# A nanobody interface on RlpA

Target, the endolytic peptidoglycan transglycosylase RlpA from Pseudomonadota: MIVRAITVACVAFWLASAKGDAAGSCQRGVASFYGRWHHGKRTASGAPFDMNASTAASIRLPLGTMVLVTNLANGRSEVVRINDRGPYVRGRIIDLSQGTARRLGFEQAGLATVTVCVIRKAAAER

Starting nanobody, numbered sequentially along the chain: QVQLVESGGGLVQAGGSLRLSCAASGSTSGILMRGWYRQAPGKQRELVAAIINDGRIYYADSVKGRFTLSRDNAKNTVYLQMNSLKPEDTAVYYCNVIRSQMYWGQGTQVTVSS

In silico complex, binder last:
Amino acid sequence: MIVRAITVACVAFWLASAKGDAAGSCQRGVASFYGRWHHGKRTASGAPFDMNASTAASIRLPLGTMVLVTNLANGRSEVVRINDRGPYVRGRIIDLSQGTARRLGFEQAGLATVTVCVIRKAAAER
Amino acid sequence: QVQLVESGGGLVQAGGSLRLSCAASGSTSGILMRGWYRQAPGKQRELVAAIINDGRIYYADSVKGRFTLSRDNAKNTVYLQMNSLKPEDTAVYYCNVIRSQMYWGQGTQVTVSS
């Protein structure tokens, strides 16, 4: 059985995935938000989701990453912490807390075109 | 499109102070964030302080109460006042802005002797 050779390749995939998290990168895409249906439920970070906090979900960014999110329609910006995983929807790059979407001015529209810039990497474990 | 020039680095004894300046030129309208990062030898670049376009300021926990970020919009310049310096503050300090993308200065060395 040659299963162990495939396992080594999986380690390489993990290292390649980490390259997308570097400070100094920006990505443009569609944001949405999530709110009261998830409020109080455990996030991927282990902390309870607070719909009013400046937090977000990302597929790729490590938990604890700090990003600057800017709504391109109105120029409003918010610093948010990645504390959850998702969205698993083609074309969406980030799901914000409902409070963050309100402060960025797109809660009523439901979606916004944003830039997401990594401003602080997640802390390395010691 | 955005050029950044840092100044004010140098050698100082522990407990001392330095003031860093970063002047921006070129296409400076629409800057979303201005700030400072630092990189010590063998370590990753880390955010020190940043000001976003609405005036809110973020500081890293390790510098809160010792460092003060300020800006002069007329001069397109941000300043980092660094007080009560410690040897662990020794690093190359980089000015940063976010506009359409991130822009970086060339860096200025700060060395704090014990």
């Amino acid at each position: 059985m040659i299963v162990r050779a495939i396992t080594v390749a999986c380690v390489a995939f993990w290292l390649a995935s980490a390259k997308g998290d570097a400070a100094g990168s920006c990505q443009r895409g569609v944001a949405s938000f999530y709110g009261r249906w998830h409020h109080g439920k455990r996030t991927a970070s282990g902390a309870p989701f607070d719909m009013n906090a400046s937090t977000a979900a990302s597929i790729r960014l490590p938990l604890g990453t700090m990003v600057l999110v800017t709504n391109l329609a109105n120029g409003r910006s918010e610093v948010v912490r990645i504390n959850d995983r998702g969205p698993y929807v083609r074309g969406r790059i980030i799901d914000l807390s409902q409070g963050t979407a309100r402060r960025l001015g797109f809660e009523q529209a439901g979606l916004a075109t944003v830039t997401v810039c990594v401003i602080r990497k997640a802390a390395a474990e010691r | 499109q955005v050029q950044l020039v840092e100044s004010g680095g140098g050698l100082v004894q522990a407990g001392g102070s330095l003031r860093l300046s970063c002047a921006a030129s070129g296409s400076t309208s629409g800057i979303l964030m201005r700030g400072w990062y630092r990189q010590a030898p063998g370590k990753q670049r880390e955010l020190v302080a940043a000001i976003i376009n609405d005036g809110r300021i973020y500081y890293a926990d390790s510098v809160k109460g010792r460092f003060t970020l300020s800006r002069d919009n007329a001069k397109n310049t941000v300043y980092l006042q660094m007080n009560s310096l410690k040897p662990e503050d020794t690093a190359v300090y980089y000015c940063n802005v976010i506009r359409s993308q991130m822009y970086w200065g060339q860096g200025t060395q700060v060395t704090v002797s014990s």

All structures and binding changes described here are computational predictions, not experimental observations.

## The CDR2 and CDR3 contacts

Round 1 makes N53D/M102I in the starting design, our baseline, and predicted binding is much weaker. Asn53 in the binder's CDR2 only brushes target Gly75 and Ser77, while Met102 in CDR3 packs against target Gly24 and Ile119. The variant cannot be placed reliably, so neither the new charge nor the shorter, branched side chain can be singled out.

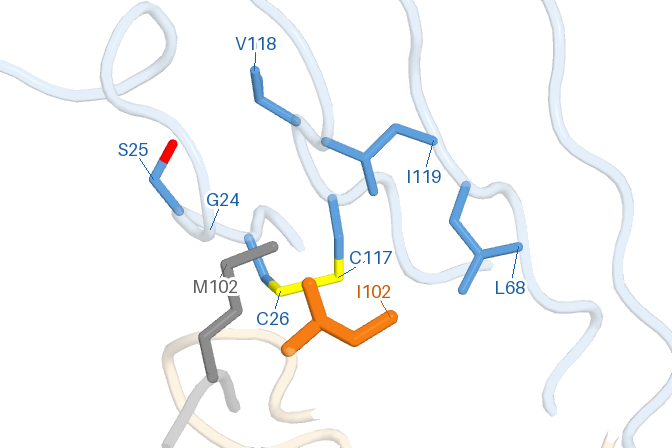
M102I, with the old side chain in gray, the new one in orange, and target residues including Gly24, Cys117 and Ile119 in blue. Each close-up shows one of several predicted models, with close polar atoms joined by dashes; only those that persist from model to model count as bonds in the text.

Round 2 tries Y58D, and computed binding drops sharply. Tyr58 in CDR2 hydrogen-bonds to target Arg120. Aspartate might seem a natural partner for arginine, but no dependable binding mode emerges. The site probably needs the reach and broad surface of a ring.

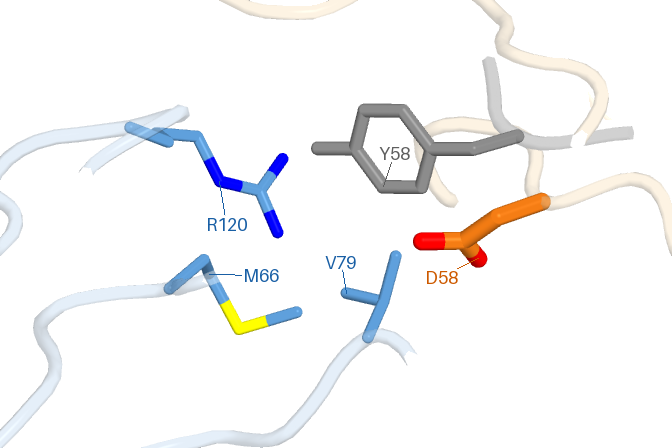
Y58D beside target Met66, Val79 and Arg120.

With N53D/R56L, round 3 is expected to give a far weaker binder. Besides charging position 53, it removes CDR2's Arg56, which hydrogen-bonds to the backbone of target Ser77 and forms a salt bridge with Glu78. Leucine can do neither, and Asp53 may be repelled by that same glutamate, although the pose is too uncertain to confirm this.

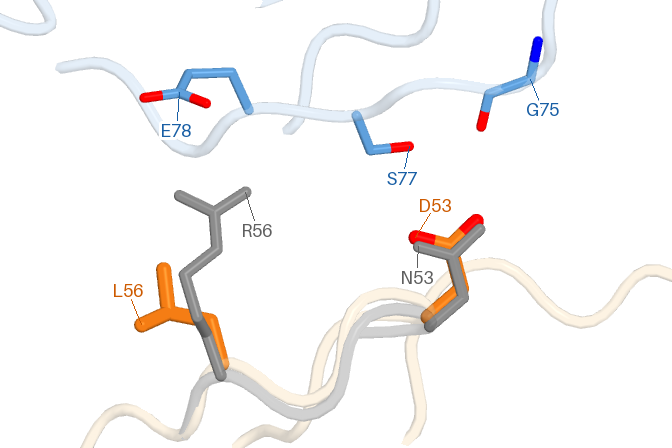
N53D/R56L laid onto the baseline pose, near target Gly75, Ser77 and Glu78.

In round 4, Y58Q/M102S greatly reduces predicted binding. Glutamine lacks the ring of Tyr58, and serine offers little to replace methionine's packing on target Gly24 and Ile119. No trustworthy pose is found, and either loss could be responsible.

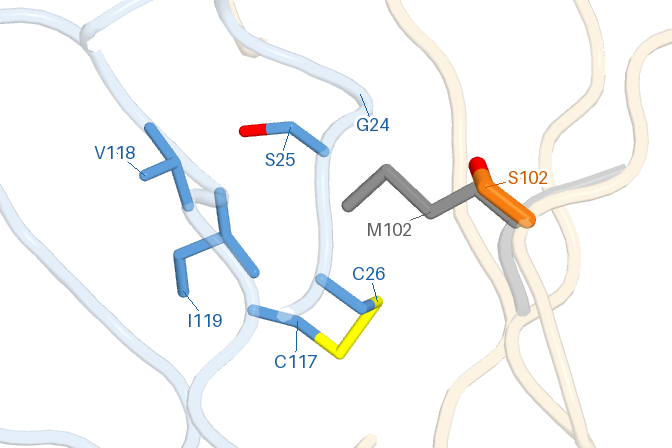
M102S laid onto the baseline pose, facing target Gly24, Cys117 and Ile119.

Round 5 tests I98Y in CDR3, and computed binding goes down a long way. Like isoleucine, the tyrosine packs on target Leu68 and Cys117, and it adds a hydrogen bond to Thr115. However, the binder shifts. Despite some new contacts elsewhere, its Arg56 loses target Ser77 and Glu78, and its Met102 leaves Ile119. The ring seems to fit only by displacing the rest of the interface.

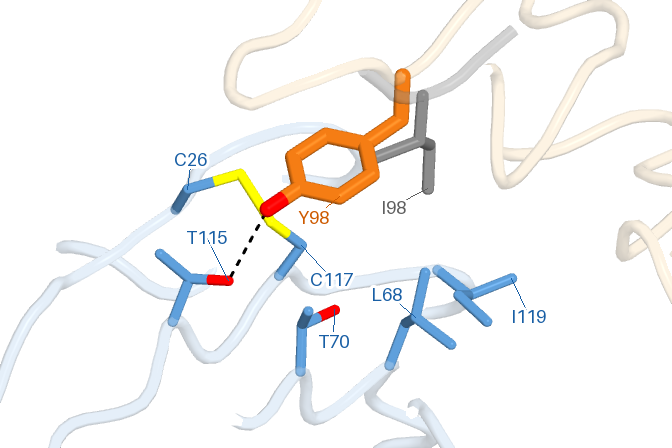
I98Y among target Leu68, Thr115 and Cys117.

Round 6 combines N53Y/R56Y/I98L, which is expected to reduce affinity substantially. The nanobody adopts a different pose. Tyr56 packs on target Arg120, in place of the arginine's bonds to Ser77 and Glu78. Tyr53 merely grazes target Ala123, and Leu98 swaps packing on Leu68 and Cys117 for glancing contacts elsewhere. Which substitution drives the move is unclear.

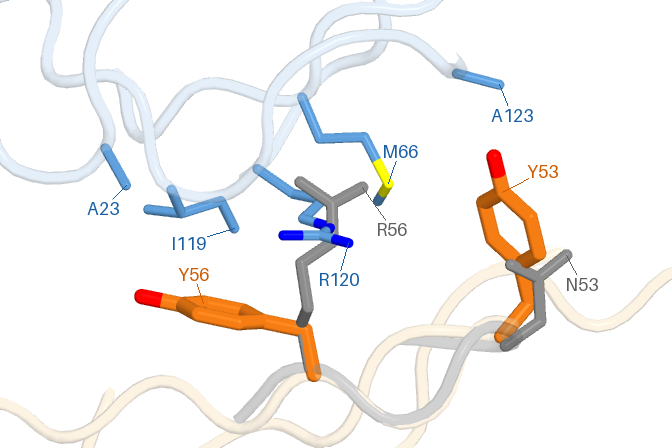
N53Y/R56Y with the old binder laid onto the new pose, near target Arg120 and Ala123.

Y58S, in round 7, leaves predicted binding far weaker, with no reliable pose. Serine keeps a hydroxyl but holds it much closer to the backbone than the tyrosine that reaches target Arg120. As with aspartate, a small polar group appears to be a poor stand-in for the ring. The starting design remains the baseline.

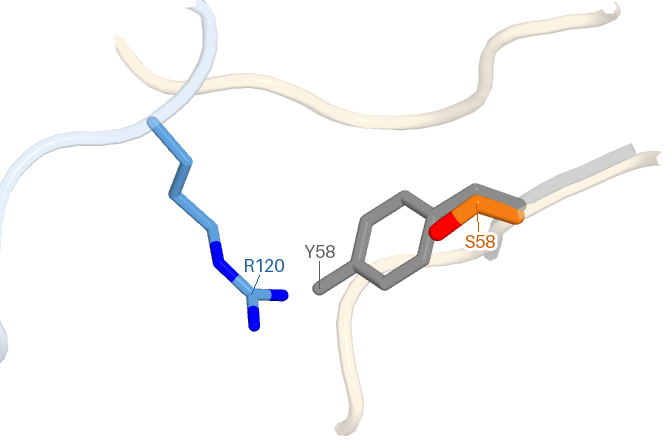
Y58S next to target Arg120.

## CDR1 and its neighbouring loops

Round 8 introduces L32R in CDR1, and predicted binding is stronger. Leu32 packs on target Thr70. Arginine preserves that packing, and its polar tip also hydrogen-bonds to Thr115. A long, flexible side chain plausibly suits these threonines because it offers both a nonpolar stem and hydrogen-bond donors. This variant becomes the baseline.

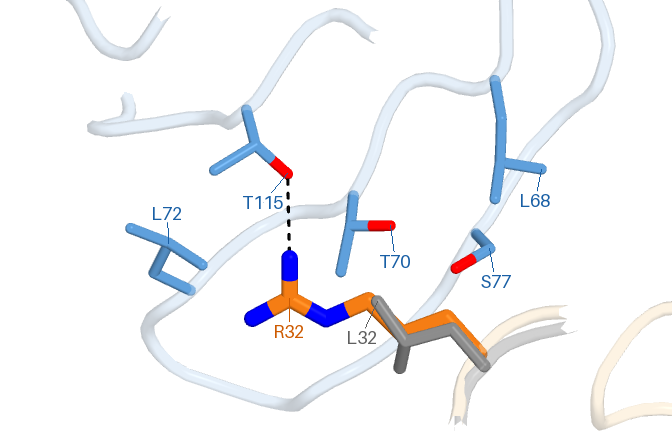
L32R near target Leu68, Thr70 and Thr115.

Round 9 adds R34M/D54T/M102F, and computed binding goes up. Binder position 34, in CDR1, has no lasting target contact before or after. In CDR2, Thr54 lightly touches target Ser77, where aspartate made no stable contact. Phe102 spreads across target Ala23, Gly24, Cys26 and Cys117, whereas methionine lay on Gly24 and Ile119. Binder Ile52 also gains packing on Leu68 and Glu78, though Arg56 loses its bond to the Ser77 backbone.

Glycine has no side chain, so a flat ring can lie close against it. That makes Phe102 an attractive explanation, but its contribution is not isolated. All three substitutions enter the baseline.

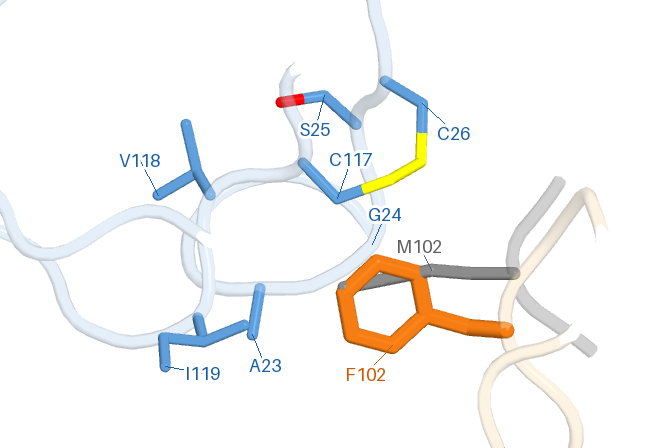
M102F against target Ala23, Gly24, Cys26 and Cys117.

After R32I/R56S/Q101R in round 10, predicted binding is reduced. Ile32 packs on target Leu68 and Thr70 but cannot hydrogen-bond to Thr115. Ser56 makes no persistent contact, giving up arginine's salt bridge with target Glu78 and hydrogen bond to target Ser54, along with an unfavorable closeness to Arg103. Position 101 in CDR3 stays unengaged. Losing Arg32 may matter, given round 8, but the effects are entangled.

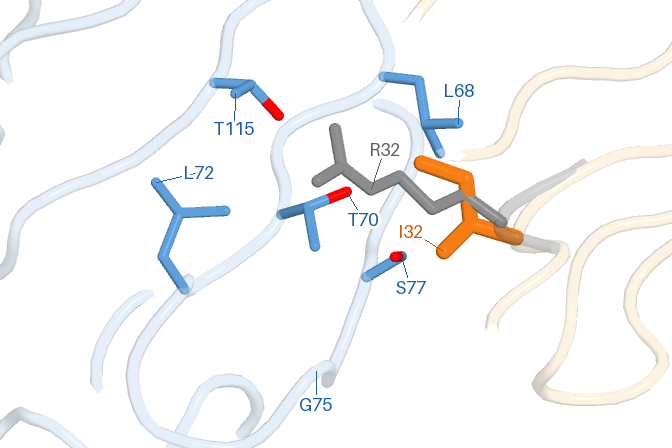
R32I near target Leu68, Thr70 and Thr115.

Round 11, T54I/Y58R/I98T, is expected to yield a much weaker binder. In the baseline, Thr54 skims target Ser77, Tyr58 packs on Val79 and Ile98 on Leu68. The variant has no credible pose. Putting charged or polar groups at two packing sites could explain this, though Ile54 may contribute too.

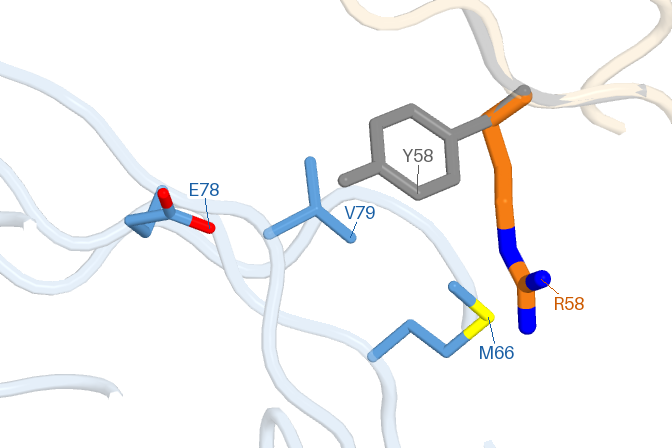
Y58R laid onto the baseline pose, beside target Met66, Glu78 and Val79.

## CDR3 and the surface around target Cys117

Round 12 makes R99M, and predicted binding is essentially unchanged. Neither side chain at this CDR3 position keeps a contact with the target, which probably explains why removing the charge matters so little. The baseline keeps Arg99.

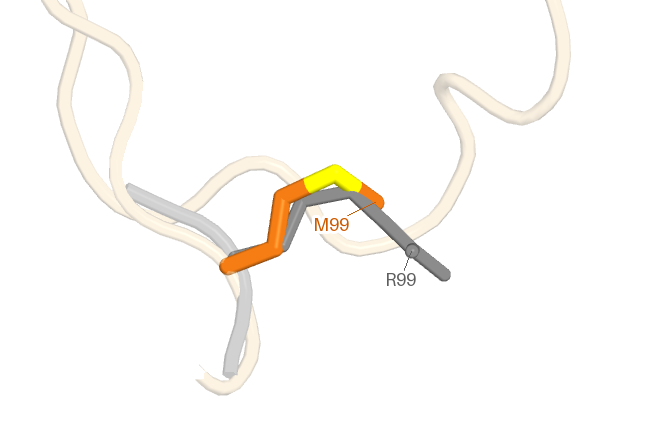
R99M, with no target residue close enough to be drawn.

Round 13 pairs R32L/I98M, and computed binding falls steeply. Leu32 packs on target Leu68 and Thr70 without the hydrogen bond to Thr115, and Met98 rests on Cys117 instead of Leu68. Binder Phe102 also loses target Cys26. Undoing round 8 likely costs something, and flexible methionine may fit less well than compact isoleucine.

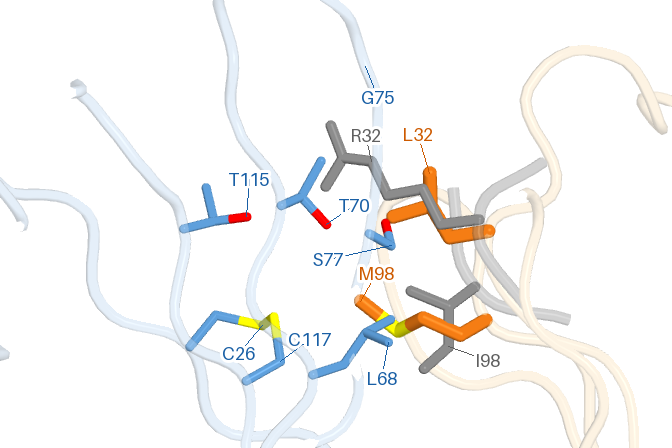
R32L/I98M around target Leu68, Thr70, Thr115 and Cys117.

In round 14, I98L/F102L makes predicted binding much weaker. Leu98 retains target Leu68 and adds Cys117, but Leu102 keeps only Gly24 from the patch that phenylalanine covered. The shrunken footprint is a plausible cause, although the altered branching at position 98 could also count. Being hydrophobic is evidently not enough.

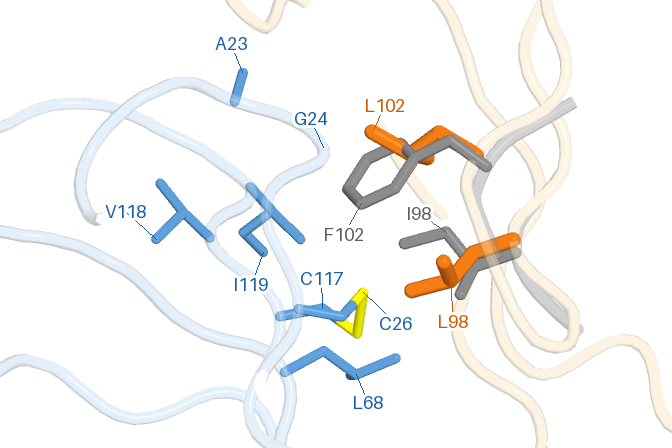
I98L/F102L near target Gly24, Cys26, Leu68 and Cys117.

N53K/F102W, tested in round 15, is expected to reduce affinity. By now binder Asn53 hydrogen-bonds to target Ser77 and to the backbone of Gly75 and Ser77, and lysine keeps none of this. Trp102 still packs on target Gly24 and Cys26, exchanging Ala23 and Cys117 for Ile119, while binder Ile52 loses its packing. The short amide of asparagine may be hard to replace. The round 9 design stays the baseline.

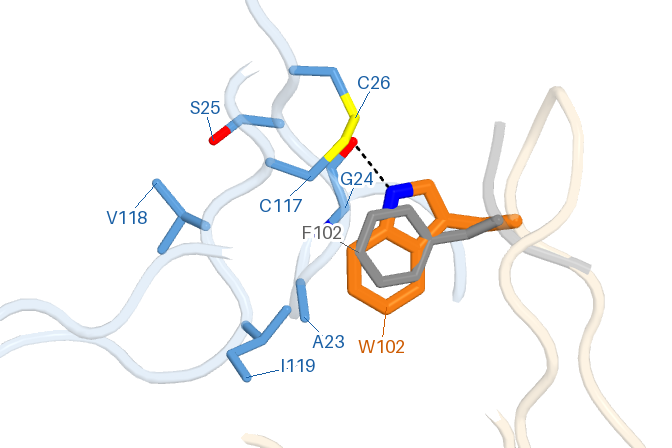
F102W beside target Gly24, Cys26 and Ile119.

## The target's Ser77 strand and the aromatic contacts

Round 16 makes I52S/R56S in CDR2, and predicted binding is improved. Ile52 packed on target Leu68 and Glu78, whereas Ser52 keeps Glu78 and hydrogen-bonds to the backbone of Ser77. Ser56 surrenders the salt bridge but escapes target Arg103, packs on Glu78 and bonds to the backbone of Val79. Binder Asn53 gains packing on Arg76 and Ser77.

Small polar side chains seem to let the loop settle against this strand's backbone. Ser56 found no partner in round 10, with isoleucine at 52, so its value probably depends on its surroundings. The pair joins the baseline.

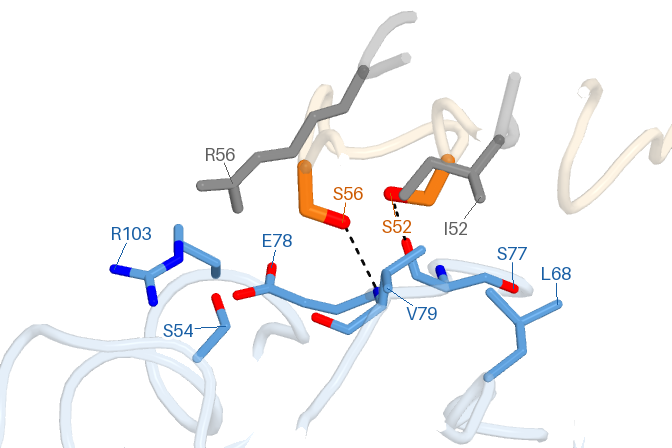
I52S/R56S along target Ser77, Glu78 and Val79, with Arg103 nearby.

With Y58F/F102W in round 17, computed binding stays about level. Phe58 packs on target Met66 and Arg120 just as Tyr58 now does, suggesting that the ring matters more than the hydroxyl. Trp102 keeps phenylalanine's contacts with target Gly24 and Ile119 but not Cys117. The baseline is retained.

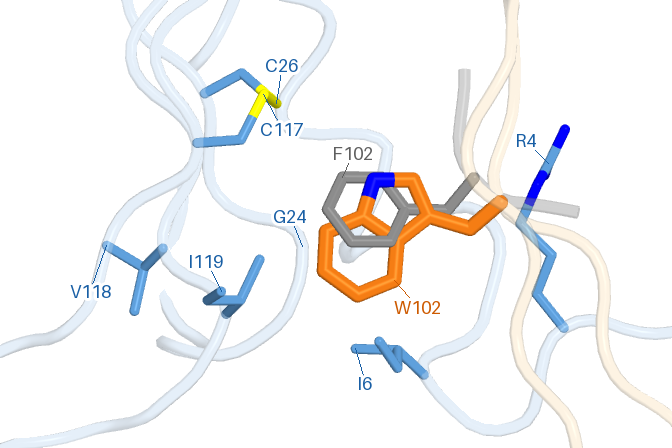
F102W near target Gly24, Cys117 and Ile119.

Round 18 tries F102W alone, and predicted binding is again practically unchanged. Tryptophan holds target Gly24 and Ile119 and trades Cys117 for Ala23, while binder Arg32 gains a hydrogen bond to Thr70. Either ring appears to serve, so the baseline keeps phenylalanine. This also suggests that Y58F is about neutral and that N53K caused the decline in round 15, although that baseline differed.

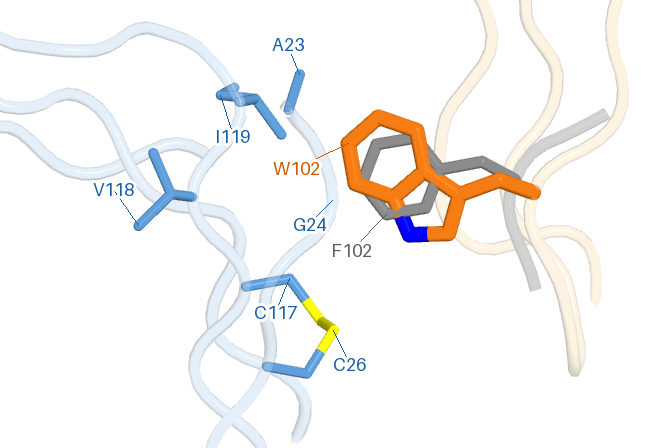
F102W against target Ala23, Gly24 and Ile119.

Round 19 brings in M33Y/N53Y, and the variant is expected to be a far weaker binder. Tyr33 in CDR1 keeps methionine's packing on target Leu68 and Ile119 and adds Val79. Tyr53 still contacts target Arg76 and Ser77 but loses the hydrogen bond to Gly75. Meanwhile, binder Thr54 loses its packing on Arg76 and Ser77 and its hydrogen bond to Glu78. One or both bulky rings probably disturb the close fit of CDR2.

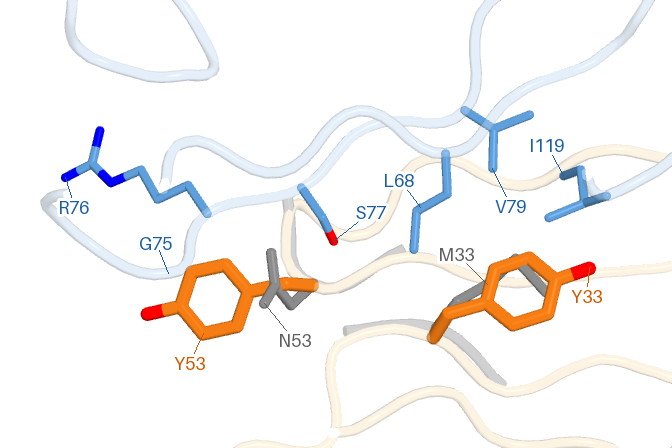
M33Y/N53Y near target Leu68, Arg76, Ser77 and Ile119.

## The interface as a whole

The best design comes from round 16 and carries L32R/R34M/I52S/D54T/R56S/M102F. Its interface is modelled with confidence, and its predicted binding is much stronger than that of the starting nanobody.

Its sequence: QVQLVESGGGLVQAGGSLRLSCAASGSTSGIRMMGWYRQAPGKQRELVAAISNTGSIYYADSVKGRFTLSRDNAKNTVYLQMNSLKPEDTAVYYCNVIRSQFYWGQGTQVTVSS

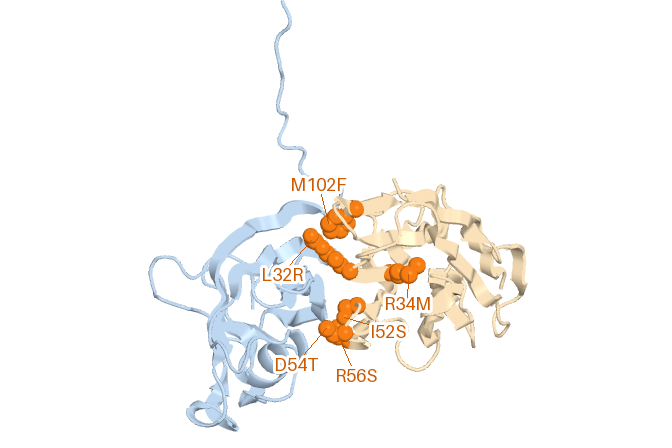
The final complex, with the target pale blue, the binder pale orange and the side chains that differ from the start as orange spheres.

Along the target's Gly75 to Val79 strand, the predictions favor short polar side chains that can hydrogen-bond to backbone: binder Ser52, Asn53, Thr54 and Ser56. At position 32 they favor arginine, which packs on target Thr70 while reaching Thr115.

The nonpolar contacts call for particular shapes. The predictions favor an aromatic ring at binder position 58, against target Met66 and Arg120, and phenylalanine or tryptophan at 102, over Gly24 and Ile119. Binder Ile98 and Met33 are best left on target Leu68. Framework Tyr37, which bonds to the backbone of target Ile119, and Leu47, which packs on Ile119 and Arg120, complete the interface and were never varied.

The clearest things to avoid are small polar residues at 58 and tyrosine at 98. Charged or bulky residues at 53, tyrosine at 33 and isoleucine, leucine or serine at 102 also accompany weaker predicted binding, though only in combination with other substitutions.